Replacements in a nanobody against a Candida glabrata protein

The target is a protein encoded on chromosome L of Candida glabrata (Nakaseomyces) strain CBS138.

Target sequence: MEYKDLLRVSDFIGSTLFIEIDDDRSLQGILVAVDCQMNLLLDHVHEHTKSIGSRTLGLVSVPQYTIKNIKISQAKFNALVDFKKELQRNIV

Starting nanobody, numbered sequentially along the chain: QVQLVESGGGLVQAGGSLKVSCAASGRTFSIKLMAWFRQAPGKEREFVSGISRSGSTYYADSVKGRFTISRDNTKNTVSLQMDSLKPEDTAVYYCAAALLGFGPYFFEGLFDYWGQGTQVTVSS

Folding the sequences together gives this model.
């Protein structure tokens, strides 16, 4: 009954994600593509490195094995769930 | 490729305990999250418990304080200890594994690999 269970990873395409790479580095970018091995393609990427600071990288391919965790704002997650709920109710 | 095999299901009286286990094989190094889902007759499959590669544990509200997820020393087996069982816990319990950790969000579409399930029946 949970509408979140209608979500798939591909539904996050177009969302801003925060990717934790290691204790020192993280990426922020818009998810553009996901392959079947869960490698990610992000655009408008900004990298933050605790020891160095931030830099702009543009389009970045992120291998699955490098990803420690992915975060998304609660507001965006809820919006995606609500969108799935509206699609289900508005099927004609 | 990852294969998941559940074991330990069975019949138990209300108030009793049962432990289910999930053995993972194949490319297990790529797994970031393992979880238990369950599906009762006539209901949708729901999240029960999860454990990350780092050891963080997560529980659905309906099972908090009664169920405990753990990993064995080999880290290729995940177990769910189920105590104070209720008839409402009757379900097929599925082990699942995901290639992505996604904070606290546990939805079916996150999980790439699924076991065939093990039946848990709690009689009153």
């Amino acid at each position: 009954m949970e509408y979140k269970d209608l979500l798939r990873v591909s539904d996050f395409i177009g969302s801003t994600l925060f990717i934790e790479i290691d204790d020192d580095r993280s990426l922020q970018g818009i998810l553009v593509a996901v392959d079947c091995q869960m490698n990610l393609l992000l655009d408008h990427v900004h990298e933050h490195t605790k020891s160095i600071g931030s830099r702009t990288l543009g389009l970045v391919s992120v291998p699955q094995y490098t990803i420690k965790n992915i975060k998304i704002s609660q507001a965006k997650f809820n919006a995606l769930v609500d969108f799935k709920k509206e699609l289900q109710r508005n099927i004609v | 490729q990852v294969q998941l095999v559940e074991s330990g299901g069975g019949l138990v009286q209300a108030g009793g305990s049962l432990k289910v286990s999930c053995a993972a094989s194949g490319r297990t190094f790529s797994i970031k999250l393992m979880a238990w889902f369950r599906q009762a007759p006539g209901k949708e499959r729901e999240f029960v418990s999860g454990i990350s590669r780092s050891g963080s544990t997560y529980y659905a509200d309906s099972v908090k304080g009664r169920f405990t997820i753990s990993r064995d020393n080999t880290k290729n087996t995940v177990s769910l200890q189920m105590d104070s069982l209720k008839p409402e816990d009757t379900a097929v319990y599925y082990c699942a594994a995901a290639l992505l950790g996604f904070g606290p969000y546990f939805f079916e579409g996150l999980f790439d690999y699924w076991g065939q399930g093990t039946q848990v029946t709690v009689s009153s």

All structures and binding outcomes here are computed predictions, not measurements.

Following Asp112Phe in CDR3, the nanobody is predicted to bind more weakly than the starting design. The aspartate only grazes the target's Met38, whereas the phenylalanine rests against it. An aromatic ring is usually a good partner for methionine, so this contact doesn't explain the loss, and Asp112 stays.

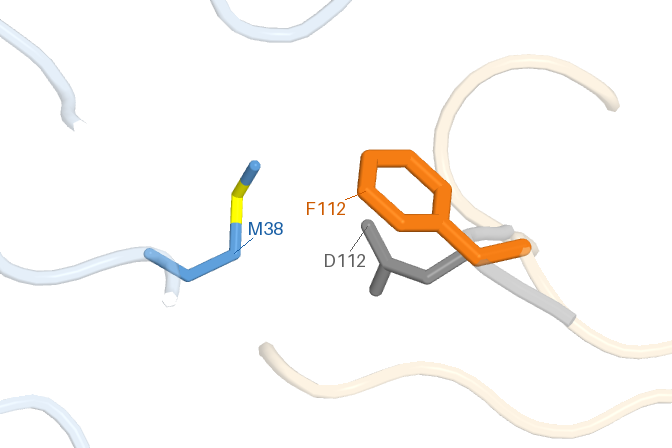
Asp112Phe beside the target's Met38, with the old side chain in gray, the new one in orange and target residues in blue. In every panel, a dashed line is a polar contact in that particular model; the text goes by what most predictions agree on, which may be fewer bonds.

Should CDR3 carry Gly109Leu, its predicted affinity falls sharply. The glycine skims the target's Leu7, Arg8 and Val9, while the leucine lies along Asp5, Leu6, Leu7 and Arg8. The binder's Leu110 gains contact with Arg8 and Val9, but its Tyr105 loses a hydrogen bond to Gln74 and its Phe107 leaves Phe12. Making room for a side chain seems to shift the loop at the expense of existing contacts.

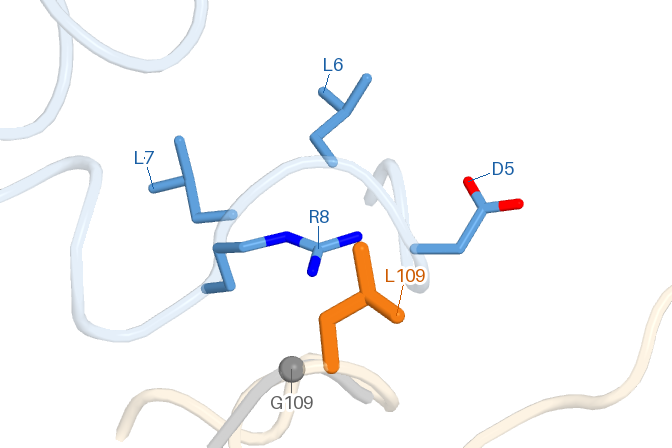
Gly109Leu with target residues Asp5, Leu6, Leu7 and Arg8.

As far as predicted binding goes, Tyr105Lys in CDR3 is probably detrimental. The tyrosine lies against the target's Ile72, Gln74 and Phe77 and hydrogen-bonds to Gln74. Lysine keeps that bond and the Phe77 contact but gives up Ile72. Elsewhere, the binder's Leu100 reaches Ile67, and its framework Glu44 ends up near the like-charged Asp5. A ring may cover this largely hydrophobic patch better than a flexible, charged chain.

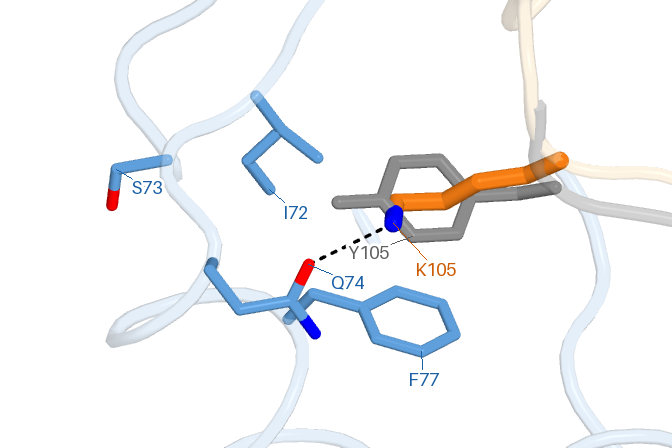
Tyr105Lys with target residues Ile72, Ser73, Gln74 and Phe77.

The modelled consequence of Gly109Ser is greatly weakened binding. Where glycine makes only glancing contact, serine touches the target's Asp5 and hydrogen-bonds to the backbone of Leu7. The binder's Glu44 and Arg45 also engage Lys4, yet Phe107 again comes away from the target's Phe12. Since a small polar residue and a larger hydrophobic one share this defect, I suspect the loop needs glycine's compactness or its freedom of backbone angles.

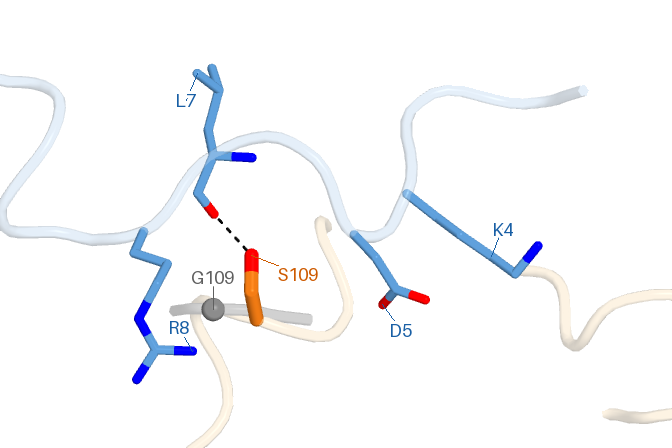
Gly109Ser with target residues Lys4, Asp5, Leu7 and Arg8.

The predicted outcome of Leu99Phe in CDR3 is a large loss of binding. Leucine sits against the target's Met38 and Gln64, with its backbone hydrogen-bonded to Gln64. With phenylalanine, the binder can't be placed reliably on the target, so there are no new contacts to trust. The six-membered ring may be too bulky for this spot.

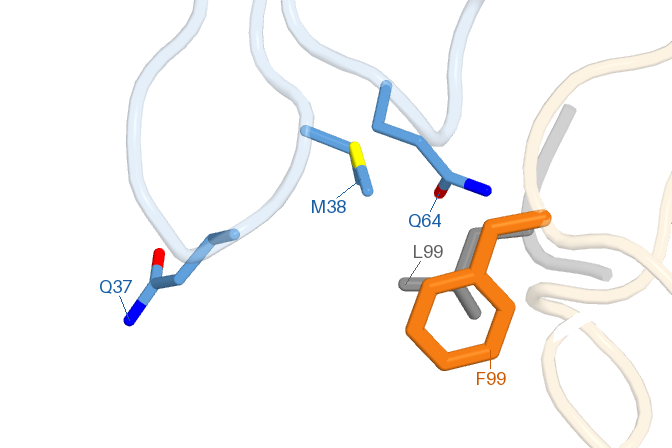
Leu99Phe with target residues Gln37, Met38 and Gln64.

Leu100Arg, one residue along, produces far looser predicted binding than the best design so far, which is still the starting one. Leu100 nestles among the target's Val9, Met38 and Ile70, and the arginine version has no dependable binding pose. A long, charged side chain is likely a poor match for such a hydrophobic pocket.

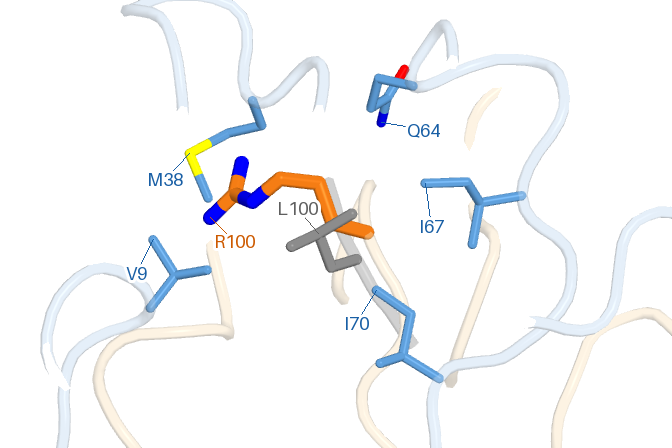
Leu100Arg with target residues Val9, Met38, Gln64, Ile67 and Ile70.

Following Leu100Phe, the nanobody is expected to bind much more weakly. Phenylalanine preserves the hydrophobic character that leucine presents to the target's Val9, Met38 and Ile70, but the modelled complex again becomes uncertain. This suggests that the pocket selects for size and shape as well as greasiness.

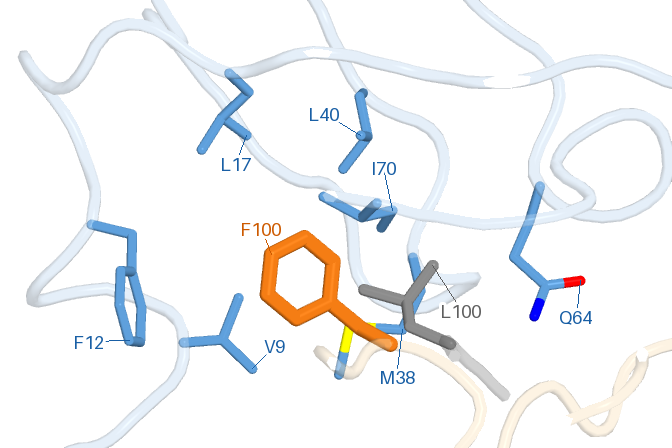
Leu100Phe with target residues Val9, Phe12, Leu17, Met38, Leu40, Gln64 and Ile70.

Should CDR3 carry Phe106Gln, its computed affinity drops steeply. Phe106 engages the target through a backbone hydrogen bond to Lys4, and the glutamine makes no consistent contact. The binder's Gly103 loses its hydrogen bond to Asn69, and Tyr105 loses both Ile72 and its bond to Gln74. Phe102 does reach the target's Val9, while Glu44 moves up against the like-charged Glu2. With effects this widespread, the ring may be helping to hold CDR3 in shape.

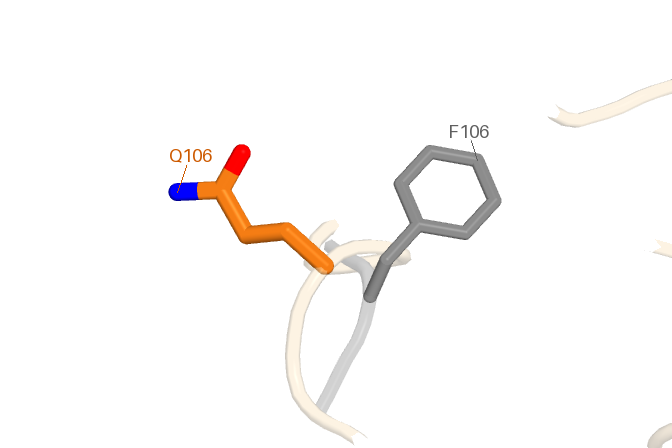
Phe106Gln, with no target residue near enough to be drawn.

For predicted binding, Asp112Trp is strongly detrimental. Tryptophan turns the aspartate's faint contact with the target's Met38 into real packing and also reaches Cys36. As with phenylalanine, the added contact doesn't account for the result. The larger ring does more harm, so bulk at the base of CDR3 may disturb the loop, or the aspartate itself may support it.

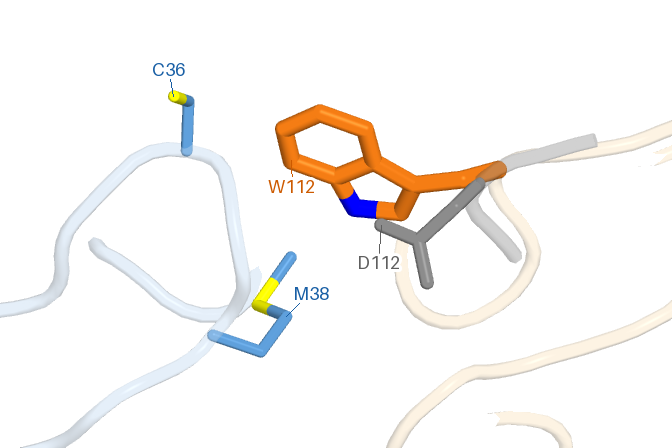
Asp112Trp with target residues Cys36 and Met38.

The expected consequence of Leu99Gln is roughly preserved binding. Glutamine keeps the contact with the target's Met38 and the backbone hydrogen bond to Gln64, though it no longer leans on Gln64 as leucine does. This position apparently accepts a polar side chain of moderate size. With no clear gain, the replacement isn't carried forward.

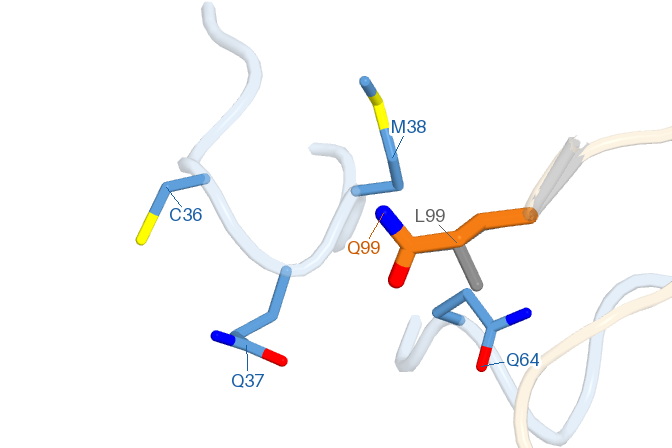
Leu99Gln with target residues Cys36, Gln37, Met38 and Gln64.

The predicted outcome of Gly101Phe in CDR3 is a gain in binding. Gly101 makes a backbone-to-backbone hydrogen bond with Ile70, on a strand of the target. Phenylalanine keeps this bond and lays its ring against Asn69, while the binder's Phe107 loses contact with Lys4. The side chain plausibly covers more of the strand and makes the paired backbone less floppy. This becomes the best design so far.

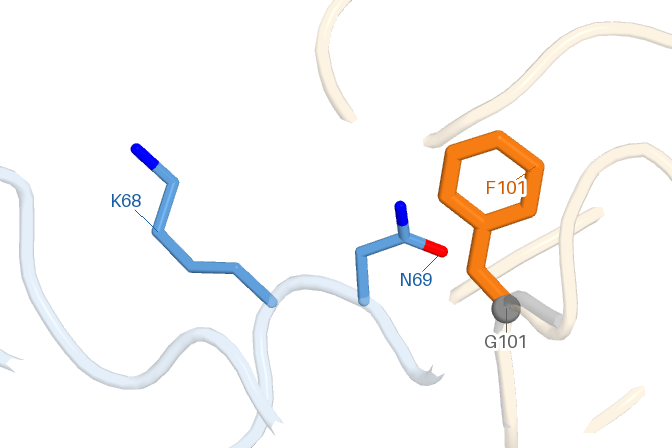
Gly101Phe with target residues Lys68 and Asn69.

Gly103Val, added to that design, produces tighter predicted binding. The glycine's backbone hydrogen-bonds to the target's Asn69, whereas valine rests on Asn69 and pairs its backbone with that of Ile70. The binder's Leu100 gains Ile67, and Phe102 gains Val9 and Leu17 while leaving Ile72. Leu99 loses a contact with Gln37, and Tyr105 loses its hydrogen bond to Gln74.

Beta-branched residues like valine favor an extended backbone, which may improve pairing with the target's strand and seat the neighboring hydrophobic side chains more deeply. The best design so far now carries both Gly101Phe and Gly103Val.

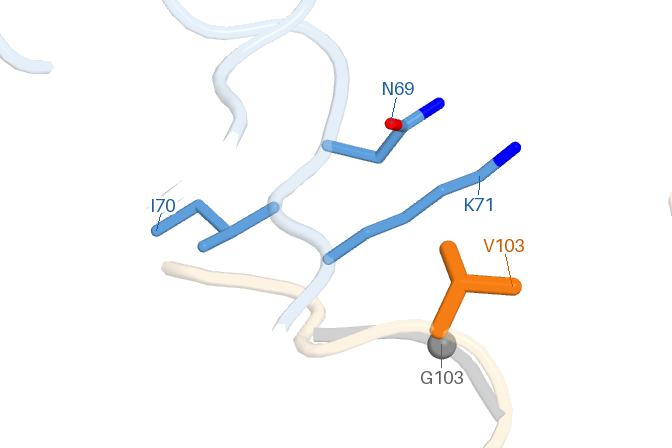
Gly103Val with target residues Asn69, Ile70 and Lys71.

Following Leu100Pro, this binder is predicted to bind far more weakly. The leucine now touches the target's Val9, Met38, Ile67 and Ile70, and with proline no reliable arrangement of the complex emerges. Proline probably can't fill the pocket as leucine does, and its ring may distort the backbone just where the strand pairing begins.

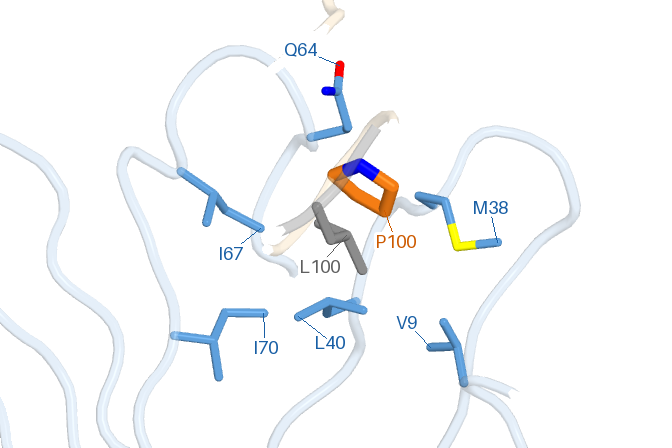
Leu100Pro, laid onto the earlier design's pose, with target residues Val9, Met38, Leu40, Gln64, Ile67 and Ile70.

Should the best design so far carry Leu100Phe, its predicted affinity falls a long way, as the starting design's did. This time the contacts can be read: the ring keeps leucine's partners on the target, Val9, Met38, Ile67 and Ile70, and adds Leu40 and Gln64. However, the binder's Phe102 loses Leu17 and its Phe107 loses Phe12. The ring appears to overfill the pocket and lever other side chains off the target.

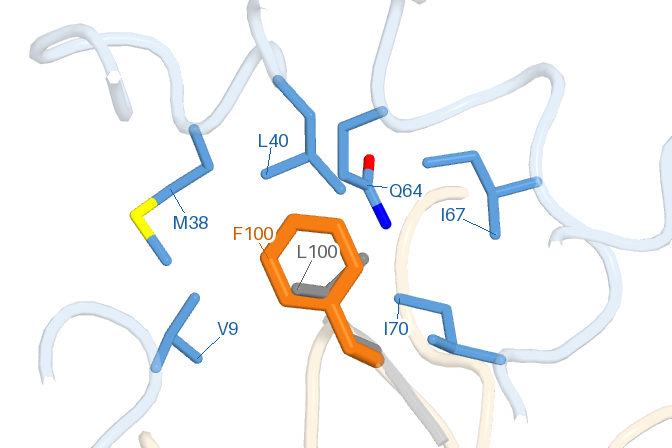
Leu100Phe with target residues Val9, Met38, Leu40, Gln64, Ile67 and Ile70.

As far as modelled binding goes, Phe102Val in CDR3 is detrimental. The phenylalanine spans the target's Val9, Phe12, Leu17 and Ile70, but valine reaches only Phe12. In CDR1, Lys32 also loses a hydrogen bond to the backbone of the target's Tyr65. Valine is hydrophobic enough, but evidently too short to fill this space.

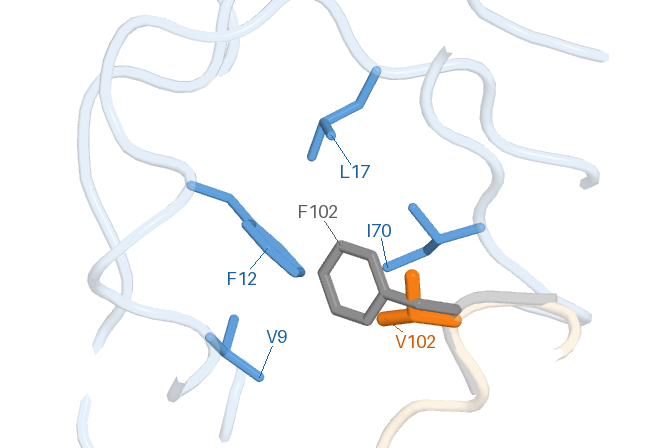
Phe102Val with target residues Val9, Phe12, Leu17 and Ile70.

The predicted consequence of Leu100Glu is severely weakened binding. Leucine's fit among the target's Val9, Met38, Ile67 and Ile70 gives way to a complex with no trustworthy pose. Burying a carboxylate among nonpolar side chains is costly, and together with the arginine result this suggests that the pocket rejects either charge.

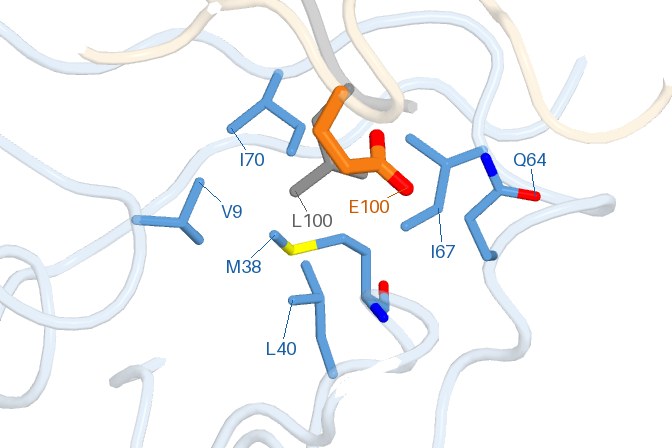
Leu100Glu with target residues Val9, Met38, Leu40, Gln64, Ile67 and Ile70.

The computed outcome of Arg27Gln in CDR1 is no real change in binding. The arginine just brushes the target's Gln37, and the glutamine has no persistent contact. This peripheral side chain seems to contribute little, and the best design so far keeps its arginine.

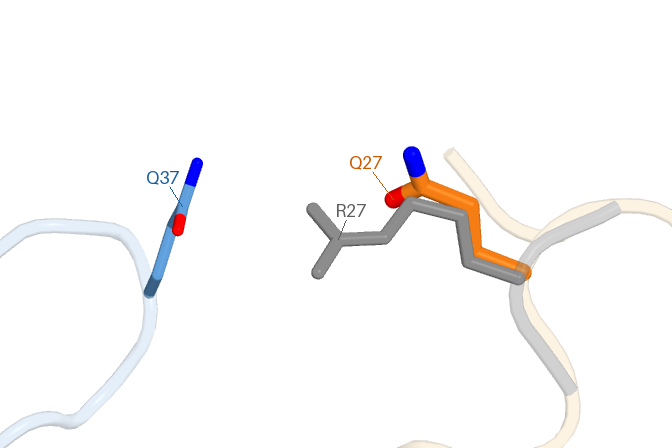
Arg27Gln near the target's Gln37.

Leu99His produces about the same predicted binding as the best design so far, and isn't adopted. Like leucine, histidine lies against the target's Met38 and Gln64 and keeps the backbone hydrogen bond to Gln64. Position 99 can therefore take a ring, and the trouble with phenylalanine may lie in its somewhat larger, wholly nonpolar one.

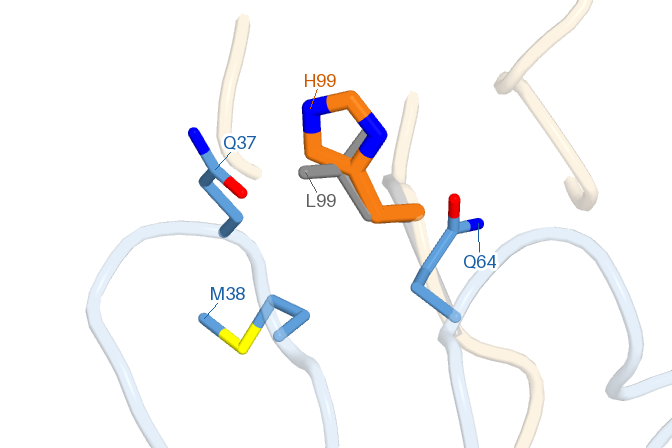
Leu99His with target residues Gln37, Met38 and Gln64.

The best design overall is the starting nanobody with Gly101Phe and Gly103Val. It is predicted to bind far better than the start, with a confidently modelled interface.

Final sequence: QVQLVESGGGLVQAGGSLKVSCAASGRTFSIKLMAWFRQAPGKEREFVSGISRSGSTYYADSVKGRFTISRDNTKNTVSLQMDSLKPEDTAVYYCAAALLFFVPYFFEGLFDYWGQGTQVTVSS

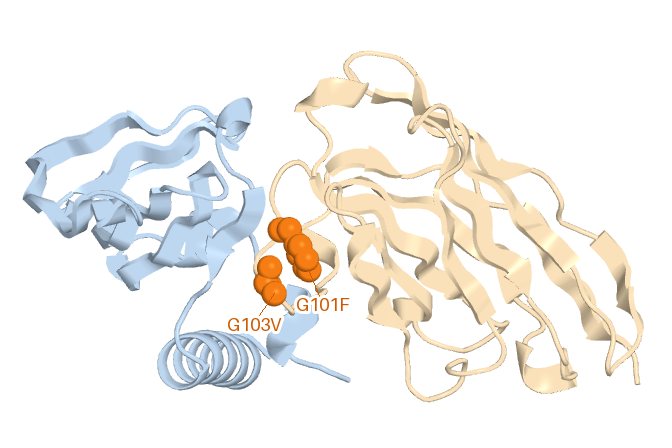
The whole final complex, with the target in pale blue, the binder in pale orange and the side chains that differ from the start as orange spheres.

The predictions favor a CDR3 that pairs with the target's strand at Ile70 and fills the hydrophobic surface beside it. The binder's positions 101 and 103 make the backbone hydrogen bonds and do better with phenylalanine and valine, respectively, than with glycine. Val103 also covers the target's Asn69, although Phe101's contact with that residue doesn't persist in the final model. Position 100 wants leucine against Val9, Met38, Ile67 and Ile70, and position 102 wants a large hydrophobic side chain such as phenylalanine against Val9, Phe12, Leu17 and Ile70.

Further along the binder, Tyr105 covers the target's Ile72 and Phe77 and is probably better left aromatic. Phe107 meets Lys4, Leu7, Phe12 and Phe77. It was never replaced, but several of the weakest predicted binders lose its contact with Phe12. Also untested are Glu108, which holds the target's Asp5, and CDR1's Ser30 and Lys32, which hydrogen-bond to the stretch from Gln64 to Ile67. There is latitude at position 27, which accepts glutamine, and at 99, where leucine, glutamine and histidine all serve.

The predictions argue against charge, proline or phenylalanine at binder position 100, phenylalanine at 99 and aromatic rings at 112. They also favor keeping Phe106 and Gly109, which appear to support the loop's shape. Extra contacts from a new side chain are no sign of improvement by themselves, especially when its neighbors lose their hold on the target's hydrophobic surface.